Interviewer: The target is a bacterial type II toxin-antitoxin system RelE/ParE family toxin.

Target sequence: MAYRVDISIPALADAEDAYFWVKHHSPTTAGDWYEGLLSAINSLENSPLRCPLAPENADVTLEVRQLLYGKRQQQYRVLFGIEYDDEAGEQIVRVYRIWHSARRKATAEDIKEGHVKQGP

Starting minibinder: NPDYEDEEARRQVLRVFLRHQAKRGGRGLIWKLREYPGDVEPLIELMIEEIDEILESGELSEREIRNYERLKRALERVLEEKRRARRR

Folding the sequences together gives this model.
Amino acid sequence: MAYRVDISIPALADAEDAYFWVKHHSPTTAGDWYEGLLSAINSLENSPLRCPLAPENADVTLEVRQLLYGKRQQQYRVLFGIEYDDEAGEQIVRVYRIWHSARRKATAEDIKEGHVKQGP
Amino acid sequence: NPDYEDEEARRQVLRVFLRHQAKRGGRGLIWKLREYPGDVEPLIELMIEEIDEILESGELSEREIRNYERLKRALERVLEEKRRARRR
């Protein structure tokens, strides 16, 4: 079953920050690294359940999974959830945040920013 | 200068992201931009500007051109909706 992969606005900003961090440390490879990041995220359209629950699940009500991308000091955690879009009738992978593996655990508020569905 | 290099690098990152979005239809992006409560107009404007530069490059297939044009039109609609809402 294929899922629509949606990247939240906070996650898009996170991806840009990740690129600049990698570029600072590995300038000649950062472009290819970023292409790989986006390709890895898009791969979640298939079998997203292969990714384990994130440690954040202990503190949030949403089921949060993580995809690890990159190696050593360039490893990032793609934090995402699986949702059903009732209006479109679709299964969705919603990417909440993209944080370096050494960064603190995300809070419920951090995840909520990436989950936001705000209507009037 | 450092600010110029950072800006060009940001545009390159955005270019890669937009290519992935155009290829996949961009529906999630459009929906998210429309619903986001903060000011995303500068981001949408930058996306449109970047798509225009991509379209001017001259190295796109007909399918790629159609994909980018479709994404641009959707972004322009969201931008217009945001601008109208602010004028009230």

Designer: All structures and binding outcomes here are computed predictions, not measurements.

Interviewer: What does A9I do in the binder's first helix?

Designer: It is predicted to bind much more weakly. Ala9 rests against the target's Phe20 and Lys23, while the isoleucine variant has no reliable docking position. A branched side chain may be too bulky here.

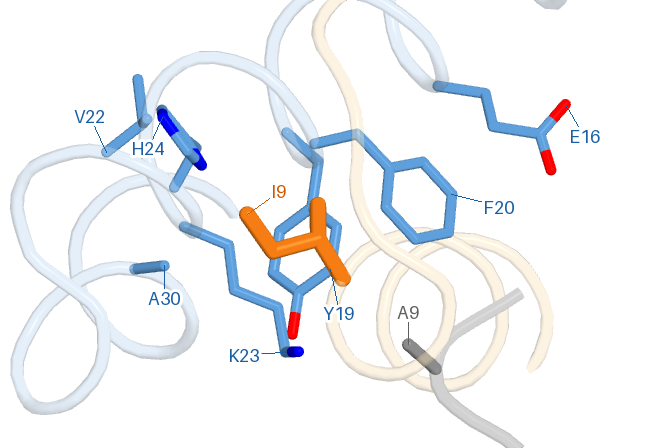
A9I laid onto the parent's pose near target Phe20 and Lys23, with the old side chain gray, the new orange and target residues blue. Throughout, dashed lines are the polar contacts of just the one model drawn; some don't hold up in repeat predictions, and the text doesn't count them.

Interviewer: And A9G+R10S+F17I?

Designer: Computed binding drops sharply, and no dependable pose emerges. All three side chains shrink, putting at risk Ala9's contacts, Arg10's salt bridge to target Glu16 and Phe17's contact with target Leu12. Their effects can't be separated.

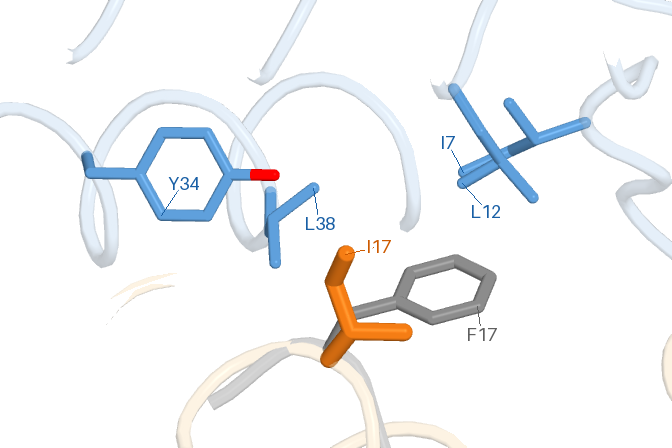
F17I with target Ile7, Leu12, Tyr34 and Leu38.

Interviewer: What about V16I?

Designer: That is predicted to boost binding greatly, and it becomes the parent. Val16 touches the target's Tyr34 and Glu35; isoleucine keeps both and reaches Gly31. Its extra carbon plausibly fills space beside that glycine. Binder Gln12 also gains a hydrogen bond to target Tyr19.

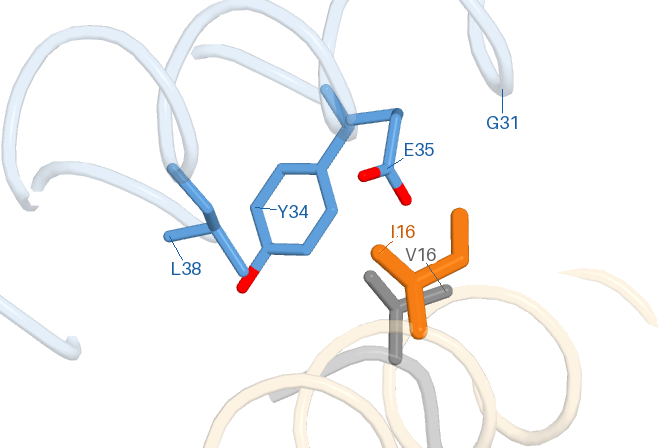
V16I with target Gly31, Tyr34 and Glu35.

Interviewer: How does V13R fare on that parent?

Designer: Computed binding falls steeply. Val13 nestles against the target's Tyr19 and Tyr34, and with arginine the binder can't be placed with confidence. A long, charged side chain probably fits poorly against those rings.

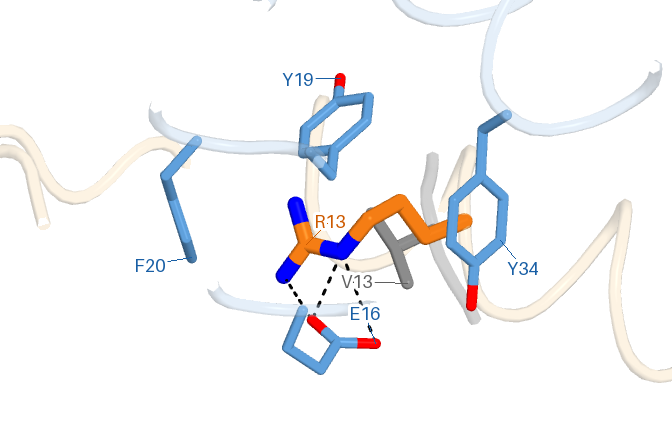
V13R with target Tyr19, Phe20 and Tyr34.

Interviewer: What happens with R10E+I16F+R24T?

Designer: It is predicted to bind far more weakly, in a different pose. Glu10 pairs with target Lys23, where arginine paired with Glu16. Phe16 leaves isoleucine's patch for target Leu12, and Thr24 loses arginine's links to target Asn42 and Glu45. Any of these could contribute.

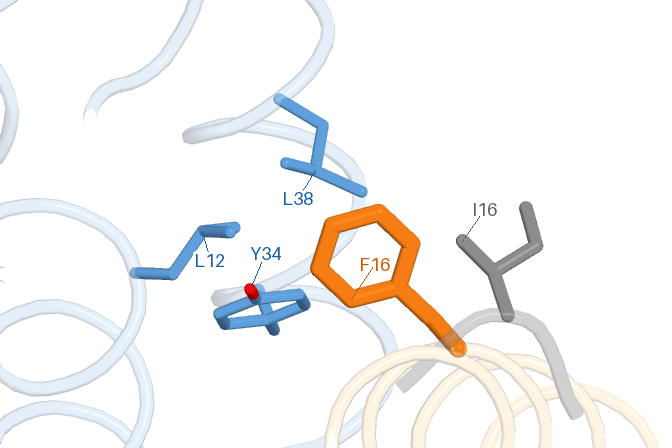
I16F near target Leu12, Tyr34 and Leu38, with the old binder laid onto the new pose.

Interviewer: And G28T, in the second helix?

Designer: It is predicted to diminish binding greatly. Gly28 only grazes the target's Asp6 and Gln118, whereas threonine touches Asp6 and hydrogen-bonds to Arg4. Those gains don't explain the decline; perhaps the helix needs glycine to approach closely.

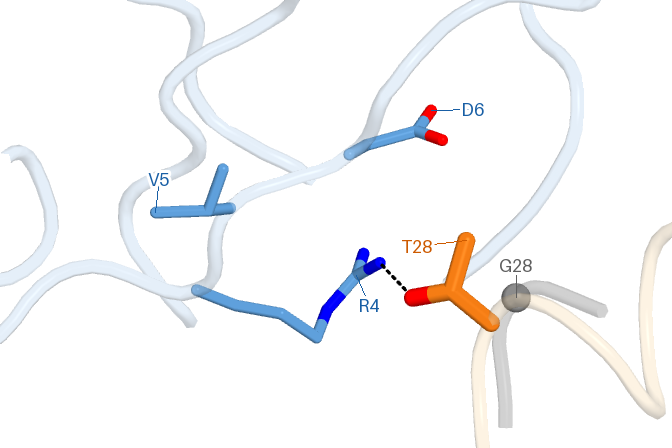
G28T with target Arg4, Val5 and Asp6.

Interviewer: What does R19Y+R24L+G28N give?

Designer: Computed binding goes far down, with no trustworthy pose. The variant removes the arginines that form salt bridges with target Glu35 and Glu45, and it enlarges Gly28. Lost charge pairing or crowding could be responsible.

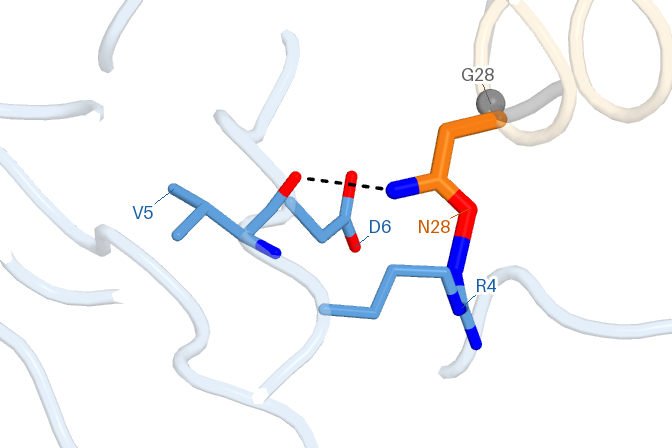
G28N with target Arg4, Val5 and Asp6.

Interviewer: What about H20F alone?

Designer: On this parent, it is predicted to bind much more weakly. Binder His20 hydrogen-bonds to the target's Glu35 and Asn42. Phenylalanine lies against target Leu38, Ser39 and Asn42 but cannot make those bonds, which may matter in this setting.

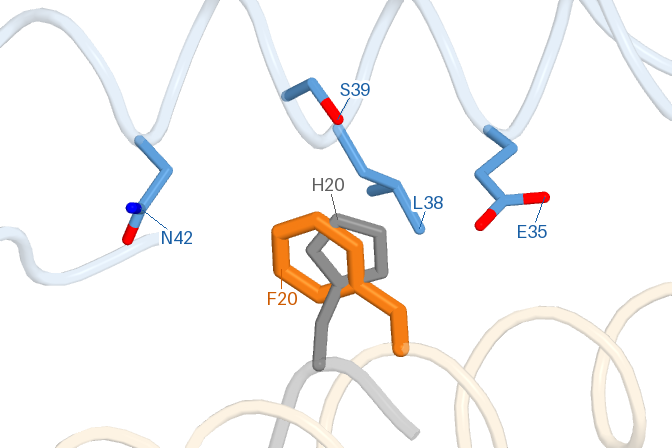
H20F with target Glu35, Leu38, Ser39 and Asn42.

Interviewer: And A9I, now with Ile16 present?

Designer: Computed binding again plunges, and the docking is uncertain. Ala9 here touches target Tyr19 as well as Phe20 and Lys23. The repeat supports the idea that room is limited.

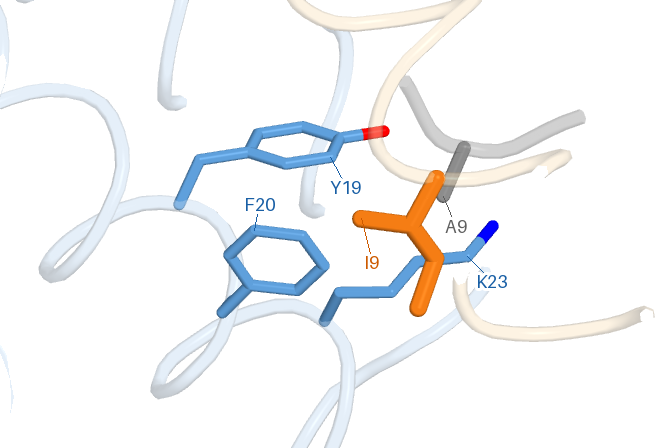
A9I with target Tyr19, Phe20 and Lys23.

Interviewer: How about V13I+H20I+R27M?

Designer: It is predicted to bind far more weakly and has no settled pose. It adds bulk beside the target's tyrosines, removes His20's hydrogen bonding and takes away Arg27's charge partnership with target Glu90. No single replacement can be blamed.

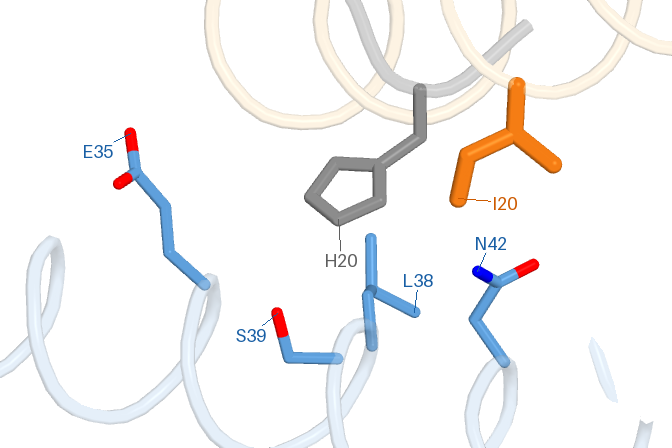
H20I with target Glu35, Leu38, Ser39 and Asn42.

Interviewer: And V13L+R19L+H20F?

Designer: Computed binding is much lower, again without a credible pose. Val13 grows, and the binder's Arg19 and His20 both give up the polar groups that engage target Glu35. Leaving that acid unpartnered could be costly, though nothing isolates this.

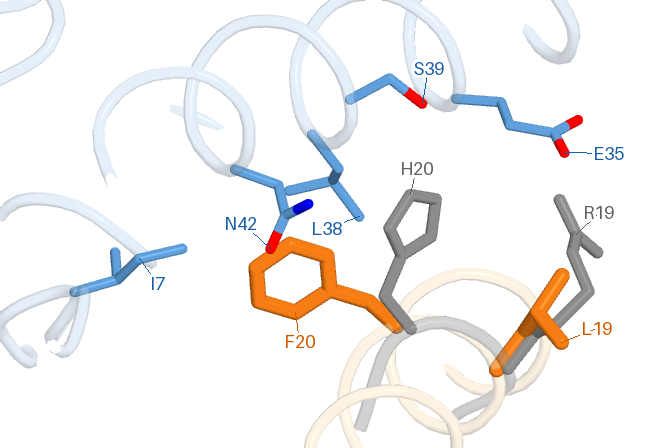
H20F and R19L with target Glu35, Leu38, Ser39 and Asn42.

Interviewer: What does K32V do in the second helix?

Designer: It is predicted to bind more tightly and becomes the parent. Lys32 makes a salt bridge with target Asp6 and hydrogen bonds to the backbone of Ile7 and Gln118. Valine trades those for contact along target Asp6, Ile7, Ser8 and Ile9, while binder Arg27 and Trp31 settle against target Arg4. A compact nonpolar group seems to seat this helix better.

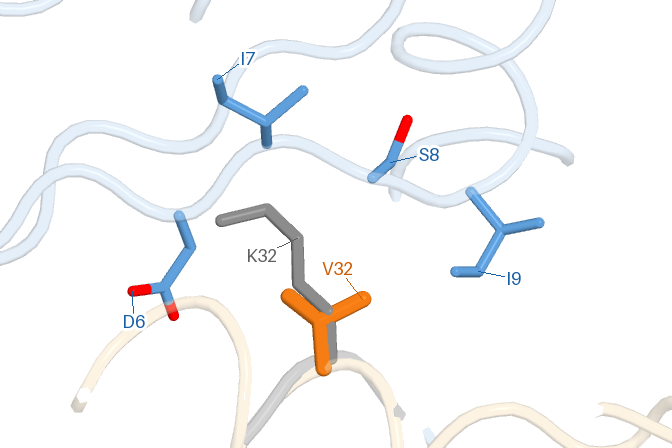
K32V with target Asp6 through Ile9, the old binder laid onto the new pose.

Interviewer: From there, what about I16F+R27K+G28T?

Designer: Computed binding drops heavily, and no placement is convincing. Ile16's fit against target Tyr34 and Glu35 and Arg27's bridge to target Glu90 are both at stake. I16F and G28T each appeared in weaker predictions earlier, so crowding is plausible but unproven.

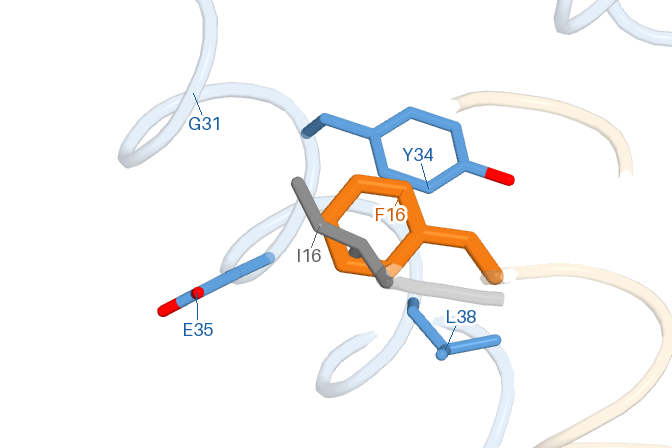
I16F with target Gly31, Tyr34, Glu35 and Leu38.

Interviewer: And R10E+H20F+W31Y?

Designer: Computed binding goes up, making this the parent. Glu10 loses the bridge to target Glu16 but still touches the target's Phe20. The binder's new Phe20 exchanges hydrogen bonds for broader contact with target Leu38, Ser39 and Asn42. Tyr31 keeps tryptophan's contact with target Arg4 and swaps Arg94 for Ala88.

Interviewer: How does that square with H20F alone?

Designer: The phenylalanine touches the same residues in both, so its contacts don't explain the difference. Its effect may depend on Val32 or the accompanying replacements, or those may outweigh a cost. None earns individual credit.

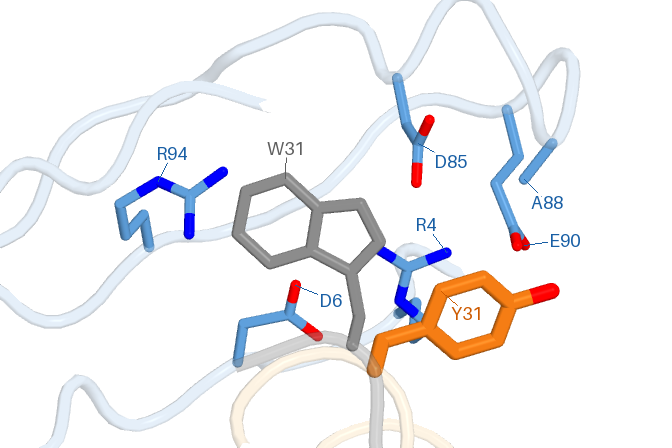
W31Y with target Arg4, Ala88 and Arg94.

Interviewer: What happens with L33S?

Designer: It is predicted to diminish binding severely. Leu33 merely brushes target Ile9. With serine, the pose shifts and a backbone-to-backbone hydrogen bond forms with target Ile7, while binder Ala9 and Ile16 lose touch with target Lys23 and Gly31, respectively. Leucine may help hold the binder's helices in place.

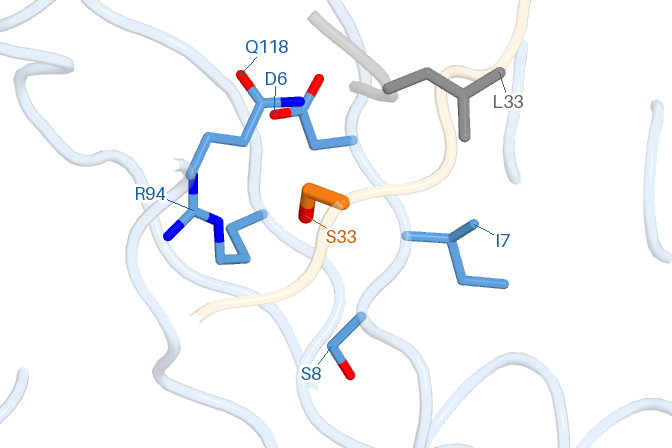
L33S near target Asp6, Ile7 and Ser8, with the old binder laid onto the new pose.

Interviewer: And R66A, in the fourth helix?

Designer: Computed binding is essentially unchanged, so the parent stays. Neither arginine nor alanine makes lasting contact with the target, which likely explains the indifference.

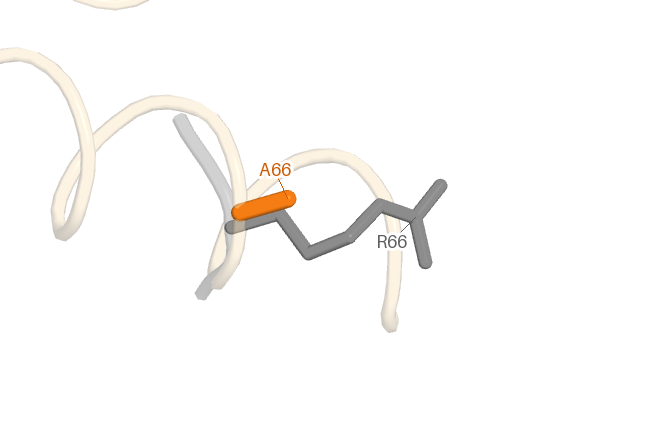
R66A, with no target residue close enough to draw.

Interviewer: What about E35K in the binder's second helix?

Designer: It is predicted to bind about as tightly, and isn't kept. Binder Glu35 sits near the like-charged target Glu87, and lysine turns that into a salt bridge. Water may screen this pair enough that its charges matter little.

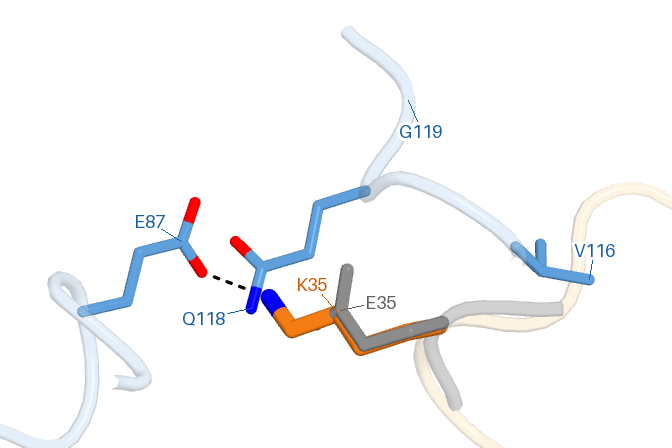
E35K with target Glu87, Val116 and Gln118.

Interviewer: Which design comes out best overall?

Designer: The one carrying R10E+V16I+H20F+W31Y+K32V. It is predicted to bind far more tightly than the start, with a confidently modelled interface.

Its sequence is: NPDYEDEEAERQVLRIFLRFQAKRGGRGLIYVLREYPGDVEPLIELMIEEIDEILESGELSEREIRNYERLKRALERVLEEKRRARRR

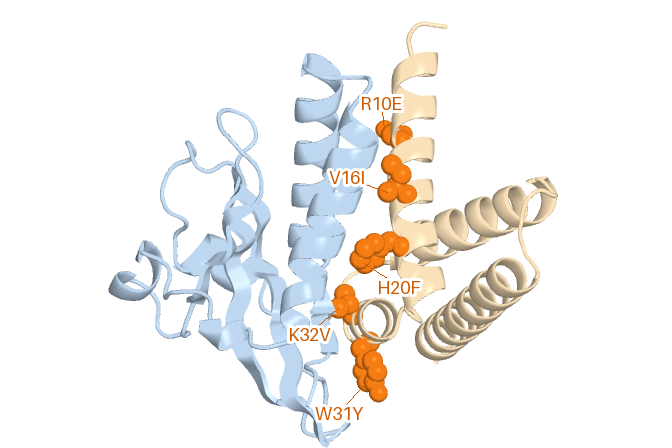
The final complex, with the target pale blue, the binder pale orange and side chains that differ from the start as orange spheres.

Interviewer: So what does this target want from a binder?

Designer: The predictions favor closely fitted, mostly nonpolar side chains on the first helix: small Ala9 against target Phe20 and Lys23, compact Val13 against target Tyr19 and Tyr34, and Ile16 reaching target Gly31. Binder Phe17 and Phe20 cover the area around target Leu38, though phenylalanine at position 20 is supported only in combination.

On the second helix, they favor a compact hydrophobe, Val32, along target Asp6 to Ile9, with Gly28 and Leu33 retained. The best design also sets aromatic Tyr31 against target Arg4 and keeps Arg27 paired with target Glu90.

They argue against extra bulk at binder positions 9 and 28, arginine at 13 and serine at 33, and more tentatively against phenylalanine at 16. An added polar contact is not enough: the new hydrogen bonds with Thr28 and Ser33 accompany weaker predicted binding, and the Lys35 salt bridge leaves it about level.